Side chains at the interface of a minibinder for Msm_1603

The target is the UPF0235 protein Msm_1603 from Methanobrevibacter.

Target sequence: MSNKYLNAISSLDNNVFIDIEVSPNSNKFQISGFNEWRNRFEIRIKQVPQKGKANKEIVKELSKIFNCDVSISKGEKSSQKTIVCYNVSIDCILEKLSEIL

Starting minibinder sequence: SDDFVTPRQLEQLAVSFERNAARAWRAGNEAFLARVIRQASDAIAWFFERKRREGRGDPELEAEYYRRLERIRRGQ

Computed backbone of the complex, before any changes:
């Protein structure tokens, strides 16, 4: 189970990169699942994808969930994004994702 | 914090890319090296593409980061 997650997560020192797919129009922000065909975590957001607003929601909410600074490192205007989590171990990320999913 | 990688964060990631690429080369770990190169290439490309869209392109700095990426690819 957690091994399939490693197809979407990589760690370089304590910088963890996570590939995500963003779906808008949810009632709440949610890490909702793992897409094994795309190798991306599915993220539901409350915002309609408007420039900047969706990305701000993602960064804010993932920073809270993982308790670390988060940036979007790829996919500014795409539903397929890569985020980077700073100063966090991959084990902490995997543990949190296992608790959520 | 900012939505996207800042200049300071890009430099911190670049140091990490270089360190991990050296580790991958030493170990002969082709899969890990490929992953380091992909993440480095993506981070550099998206950072400078965003800068250009904002009218703040910096071609000399961009070239410096791509030279660092080439050293990573060559095991230097």
């Amino acid at each position: 189970m957690s091994n399939k997650y490693l197809n979407a997560i990589s760690s370089l020192d304590n910088n963890v990169f996570i590939d995500i797919e963003v779906s808008p129009n949810s009632n709440k922000f949610q890490i909702s699942g793992f897409n094994e065909w795309r190798n991306r975590f599915e993220i539901r957001i409350k915002q309609v994808p408007q420039k900047g607003k969706a990305n701000k929601e993602i960064v804010k909410e993932l920073s809270k969930i993982f308790n670390c600074d988060v940036s979007i490192s790829k996919g500014e205007k795409s539903s397929q994004k890569t985020i980077v989590c700073y100063n966090v171990s991959i084990d902490c990320i995997l543990e949190k994702l296992s608790e959520i999913l | 914090s900012d939505d996207f990688v800042t200049p300071r964060q890009l430099e911190q990631l670049a140091v990490s890319f270089e360190r991990n690429a050296a580790r991958a080369w030493r170990a002969g770990n082709e899969a890990f090296l490929a992953r380091v190169i992909r993440q480095a290439s993506d981070a550099i490309a998206w950072f400078f593409e965003r800068k250009r869209r904002e009218g703040r392109g910096d071609p000399e700095l961009e070239a410096e980061y791509y030279r660092r990426l080439e050293r990573i690819r060559r095991g230097q």

All structures and outcomes here are predictions, and real binding may differ.

What happens when the starting binder takes R19K, Q39M and D42N together? Its R19 and D42 form salt bridges with target D13 and K74, respectively, while Q39 hydrogen-bonds to target S10 and rests against target F17. Computed binding goes down sharply, and the starting design remains the current lead. The variant has no reliable placement on the target. Losing the negative charge opposite K74 is a plausible cause, though the three substitutions cannot be judged separately.

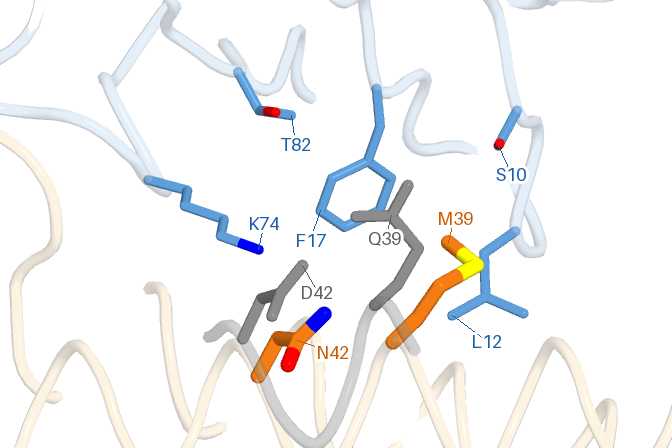
Q39M and D42N near target S10, F17 and K74, with old side chains in gray, new ones in orange and target residues in blue. These views use one predicted model apiece and draw its polar contacts as dashes; the description keeps to bonds found in a majority of the models.

How does the binder respond to D3H and A43Y? Loop residue D3 lies against target N55 and K56 and shares a backbone hydrogen bond with I72, while A43, in helix 2, grazes target S73. This variant is expected to be a much weaker binder and is set aside. Its position is uncertain, but tyrosine may need more room than alanine's site offers.

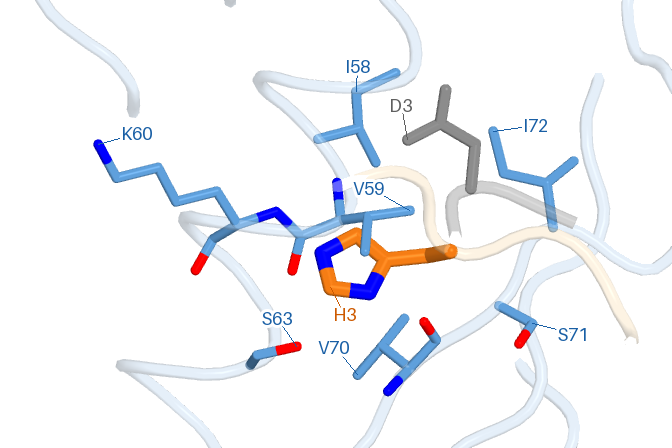
D3H, overlaid on the earlier design's pose, near target V59, S71 and I72.

In helix 2, binder R35 leans on target S10. What does shortening it with R35T do? The modelled interface improves, and this becomes the current lead. Threonine only brushes S10, and binder V36 takes over from F32 in packing against target L12. That rearrangement may contribute, but the contacts offer no clear explanation for the gain.

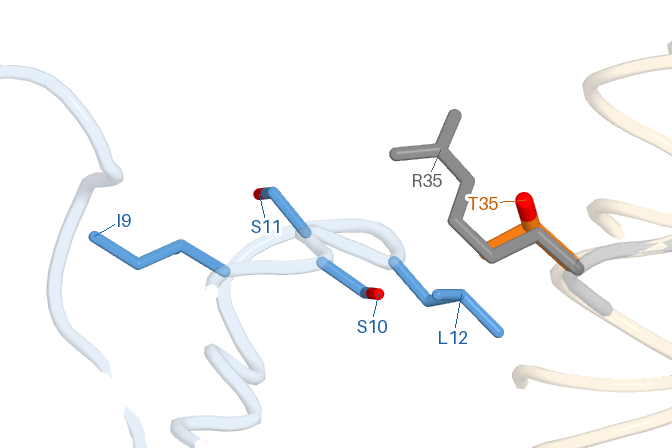
R35T beside target I9, S10, S11 and L12.

Binder V5 touches target S73 and, in the current lead, makes a backbone hydrogen bond with I72, while binder R50 lies against target E76. What follows from V5Q and R50N? Computed binding goes down, so neither is kept. Q5 sits against target S71, and N50 hardly reaches E76. Binder Q12 gains hydrogen bonds to target N15 and N87, but binder D3 and F4 both lose their hold on I72. Loosening this loop probably costs more than the new bonds return.

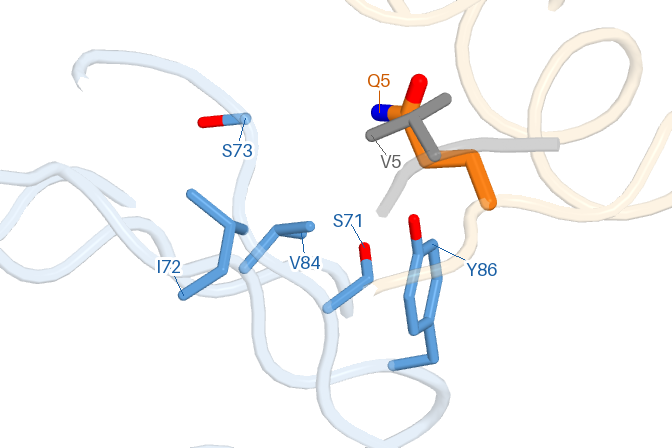
V5Q with target S71, I72, S73 and Y86.

Where do R19E, R23V and Q39R take the design? Both arginines, on the binder's first helix, form salt bridges with target D13, and Q39 meets target S10 and F17. The modelled interface deteriorates severely, leaving the current lead in place. No dependable pose emerges. One likely factor is that D13 loses both positive partners and would face a negative glutamate instead.

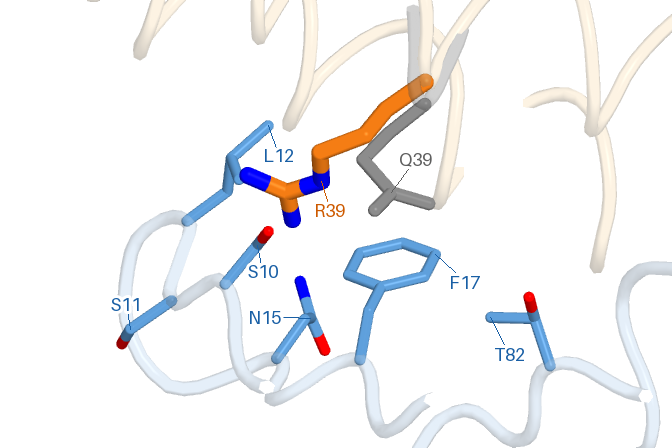
Q39R, superimposed on the earlier design's pose, near target S10, L12 and F17.

What if helix 2 receives T35H, Q39P and R53Y? T35 skims target S10, Q39 hydrogen-bonds to it, and R53 pairs with target E76 while lying close to the like-charged K77. Computed binding falls steeply, and the set is dropped. The binder cannot be placed with confidence. Proline is a natural suspect because it lacks the backbone hydrogen that a helix needs, although removing the E76 salt bridge could also matter.

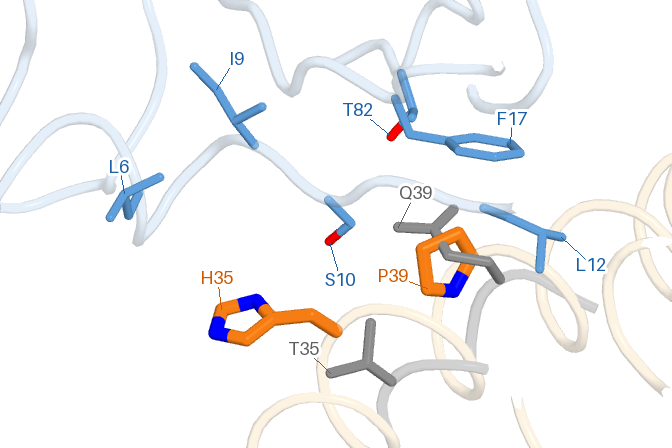
T35H and Q39P near target I9, S10, L12 and F17.

How do D3N, R23Q and Q39L fare together? Binder D3 and R23 currently form salt bridges with target K56 and D13, respectively, and Q39 still bonds to target S10 and touches F17. The result is expected to be a stronger binder, and all three join T35 in the current lead. N3 keeps the backbone bond to target I72 and rests on N55 and K56, while Q23 makes no lasting contact. L39 lies against target L12 and F17. Covering these nonpolar side chains may outweigh the polar bonds given up, but this step alone cannot assign the credit.

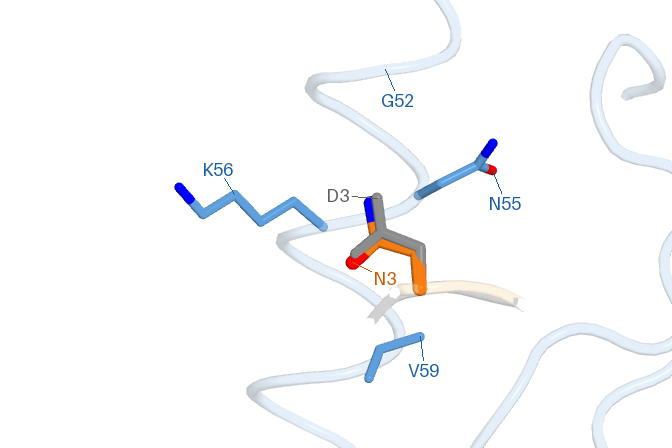
D3N alongside target G52, N55, K56 and V59.

Binder F4 nestles against target N55, I72 and E76, binder L13 covers target N15, F17 and Y86, and binder R38 just reaches target S10 and D19. What comes of F4Y, L13A and R38Y? There is a large drop in computed binding, and the current lead stands. With no trustworthy pose, the cause is uncertain, but alanine would leave bare much of the aromatic surface that leucine covers.

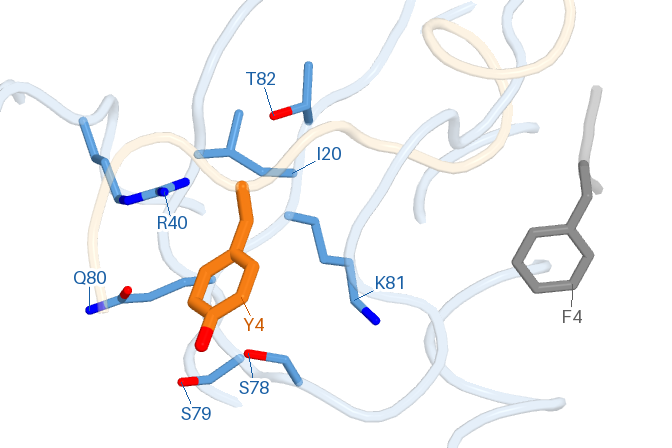
F4Y, laid onto the earlier design's pose, near target S78, S79, Q80 and K81.

What is the effect of F4K and D42Q, which replace the binder's ring beside target I72 and its salt-bridge partner for target K74? The variant is predicted to bind far more weakly and is not carried forward. It finds no well-defined position. Adding a positive charge and removing a negative one probably suits this lysine-bearing surface poorly, and the ring's packing would be lost as well.

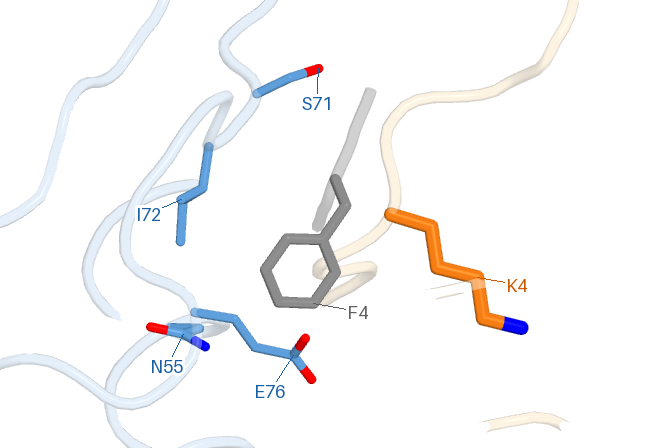
F4K, overlaid on the earlier design's pose, with target N55, I72 and E76.

On helix 1, binder Q9 hydrogen-bonds to target S71 and Y86 and lies against the latter. How does Q9Y perform alone? The modelled interface deteriorates greatly, so glutamine stays. Although the new contacts cannot be read reliably, the loss belongs to this one substitution. A rigid, bulky tyrosine probably cannot reproduce the bonding geometry of glutamine's flexible amide.

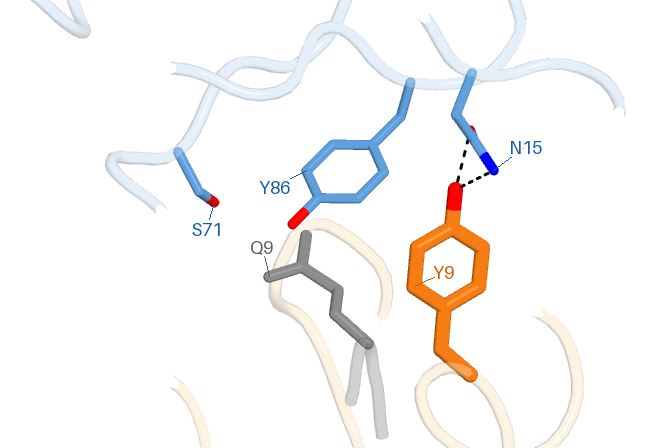
Q9Y next to target N15, S71 and Y86.

What does L39Q do, returning the binder's leucine on target L12 and F17 to its starting identity? Computed binding goes down, and leucine is retained. Q39 recovers the hydrogen bond to target S10 and still touches F17, but it no longer covers L12, where binder V36 again replaces F32. Because this step isolates position 39, it suggests that a fitted nonpolar contact is worth more here than the hydrogen bond.

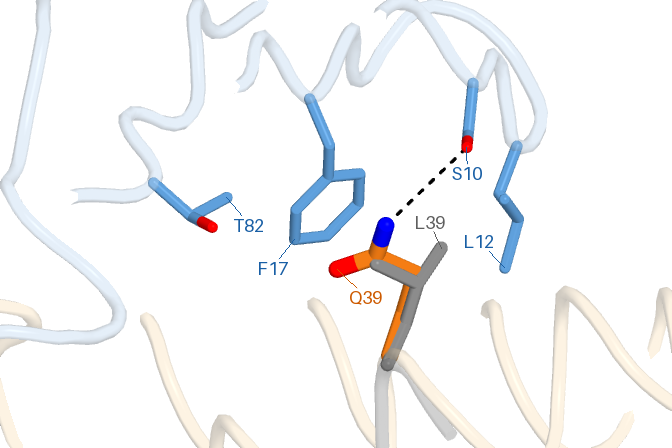
L39Q among target S10, L12, F17 and T82.

Binder V5 rests on target S73, and binder Q9 bonds to target S71 and Y86. Which way do V5I and Q9M move the design? They yield what is expected to be a much weaker binder, and both are discarded. I5 touches target I72 and S73, and M9 touches D69 and Y86, but glutamine's hydrogen bonds are gone. Binder N3 also lets go of target N55, K56 and I72. As with Q9Y, the missing amide may matter, though the disturbed loop offers another explanation.

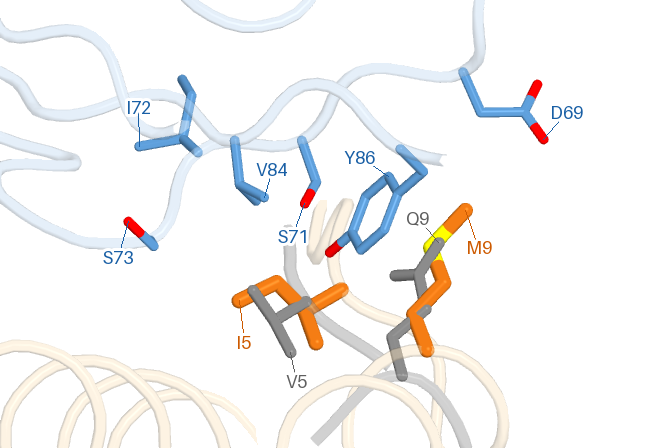
V5I and Q9M with target D69, S71, I72, S73 and Y86.

What happens with N20K, F32R and L39Q? All three original residues touch target L12, and N20 also hydrogen-bonds to target D13. Computed binding drops heavily, and the current lead is unchanged. No convincing pose is available. L39Q is already unfavorable alone, and surrounding a nonpolar leucine with charged side chains plausibly adds to the cost.

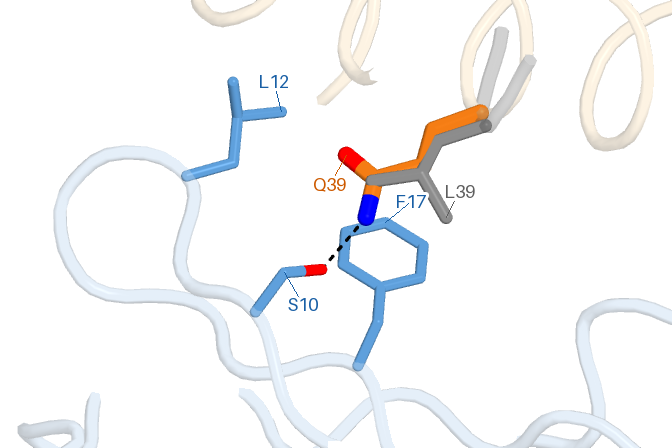
L39Q beside target S10, L12 and F17.

Binder N3 contacts target N55 and K56, with its backbone bonded to I72. What does the aromatic substitution N3F bring? Computed binding stays about level, and the current lead keeps asparagine. F3 preserves those interactions and also reaches target G52 and V59. Extra contact evidently need not help, perhaps because the backbone bond, which both residues supply, matters more here.

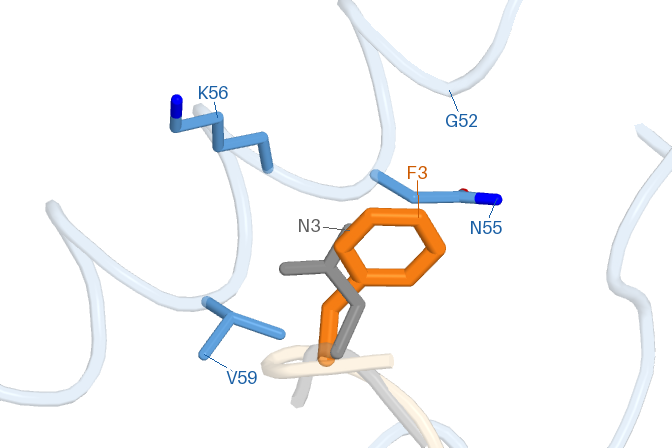
N3F near target G52, N55, K56 and V59.

How does enlarging two binder side chains with F4Y and L39W turn out? F4 sits against target N55, I72 and E76, and L39 against target L12 and F17. The modelled interface deteriorates markedly, and the pair is rejected. Yet Y4 adds a hydrogen bond to N55, while W39 bonds to target S10 and spreads to D19 and T82, each keeping its earlier partners. These contacts do not explain the loss, though crowding is possible.

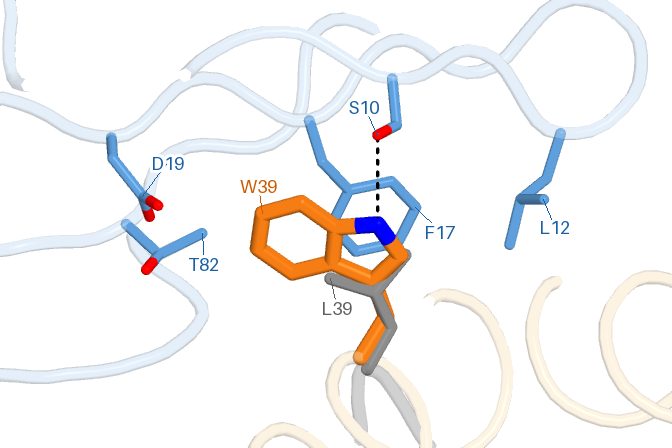
L39W with target S10, L12, F17, D19 and T82.

What about N3D, N20H and W46Q? N3 holds the binder's loop against target N55, K56 and I72, N20 meets target L12 and D13, and W46 lies across target K74, G75 and E76. A far weaker binder is predicted, so the current lead holds. The pose shifts, leaving D3 and Q46 without steady partners and H20 against target S10. With the whole binder displaced, no single substitution can be blamed.

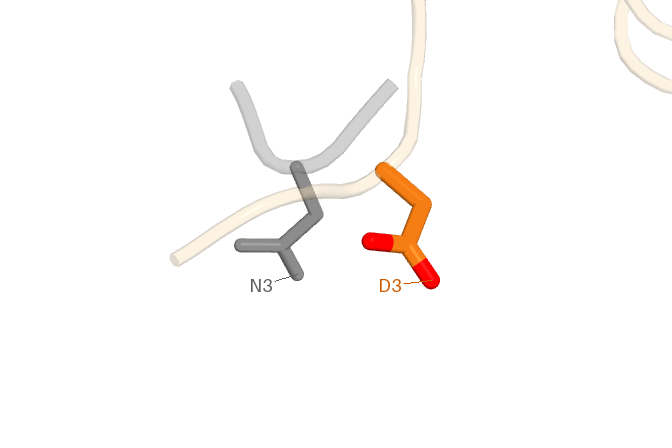
N3D, with the earlier binder laid onto the variant's pose.

How do F4M, L13N and V36W affect the binder? F4 rests on target N55, I72 and E76, L13 lies over target N15, F17 and Y86, and V36, in helix 2, lightly brushes target L12. Computed binding goes down a long way, and none is adopted. The variant's placement is too uncertain to interpret. As with L13A, losing leucine's nonpolar cover over the two target rings is a plausible cause, though the other substitutions may share the cost.

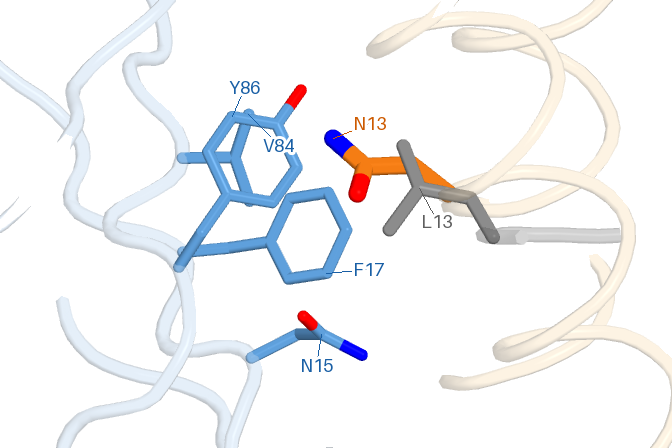
L13N, overlaid on the earlier design's pose, near target N15, F17, V84 and Y86.

Binder T35 makes only glancing contact with target S10, while binder W46 covers the target stretch from K74 to E76. What results from T35R and W46Q? Computed binding goes up, and both enter the current lead. R35 hydrogen-bonds to target S10 and the backbone of N7 and I9. Q46 bonds to the backbone of target I72, G75 and E76, and binder R38 gains a salt bridge with target D19, although L39 slips off target L12. Satisfying exposed backbone groups may explain the gain. Still, replacing R35 helps in an earlier step and W46Q also appears in a much poorer variant, so their value seems to depend on the surrounding sequence.

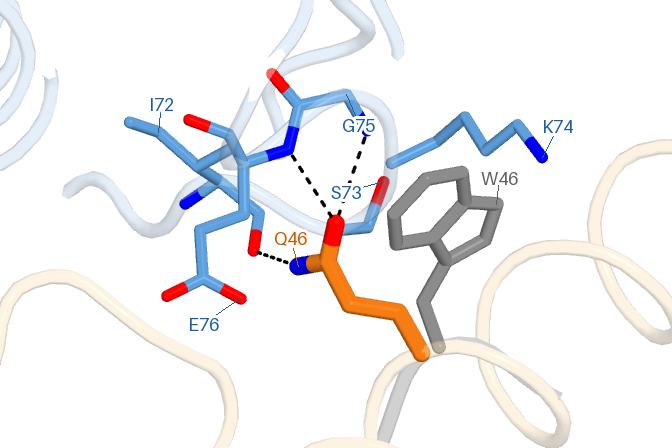
W46Q with target I72, S73, K74, G75 and E76.

The best design of the series has this sequence: SDNFVTPRQLEQLAVSFERNAAQAWRAGNEAFLARVIRLASDAIAQFFERKRREGRGDPELEAEYYRRLERIRRGQ

It differs from the start by D3N, R23Q, Q39L and W46Q, with position 35 back at arginine. It is expected to be a much stronger binder than the starting design, and its interface is predicted with confidence.

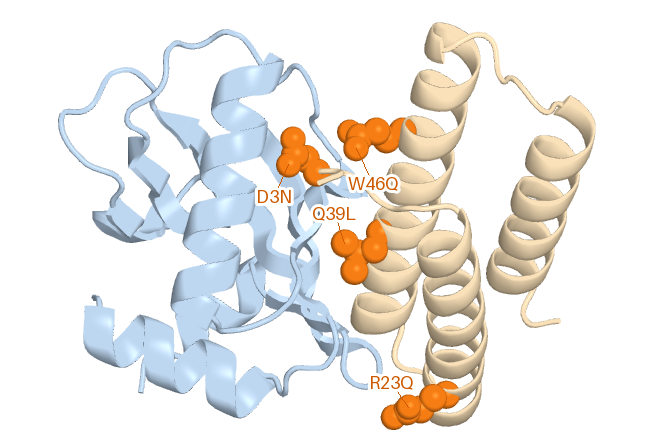
The whole final complex, with the target in pale blue, the binder in pale orange and side chains that differ from the start as orange spheres.

The predictions favor a binder that covers target L12, F17 and Y86 with nonpolar side chains, here binder L13, F17, F32, V36 and L39. The clearest evidence is at position 39, where leucine outperforms glutamine. Around this patch they favor matched polar partners: glutamine at position 9 for target S71 and Y86, binder S16, R19 and N20 around target D13, an acid at position 42 opposite target K74, and arginines at 50 and 53 near target E76. Binder R35 and Q46, which help as a pair, supply hydrogen bonds to the target's backbone. The binder's opening loop does best lying along target I72, with phenylalanine at position 4 and a backbone bond from position 3, where asparagine and phenylalanine serve about equally.

The predictions disfavor tyrosine at position 9. Less certainly, since these substitutions come in groups, they argue against a small or polar residue at 13, charges beside target L12, neutralizing position 42, proline within helix 2 and very bulky rings at 39 or 43. Added contacts alone do not ensure better computed binding, especially when the loop loses its hold on target I72.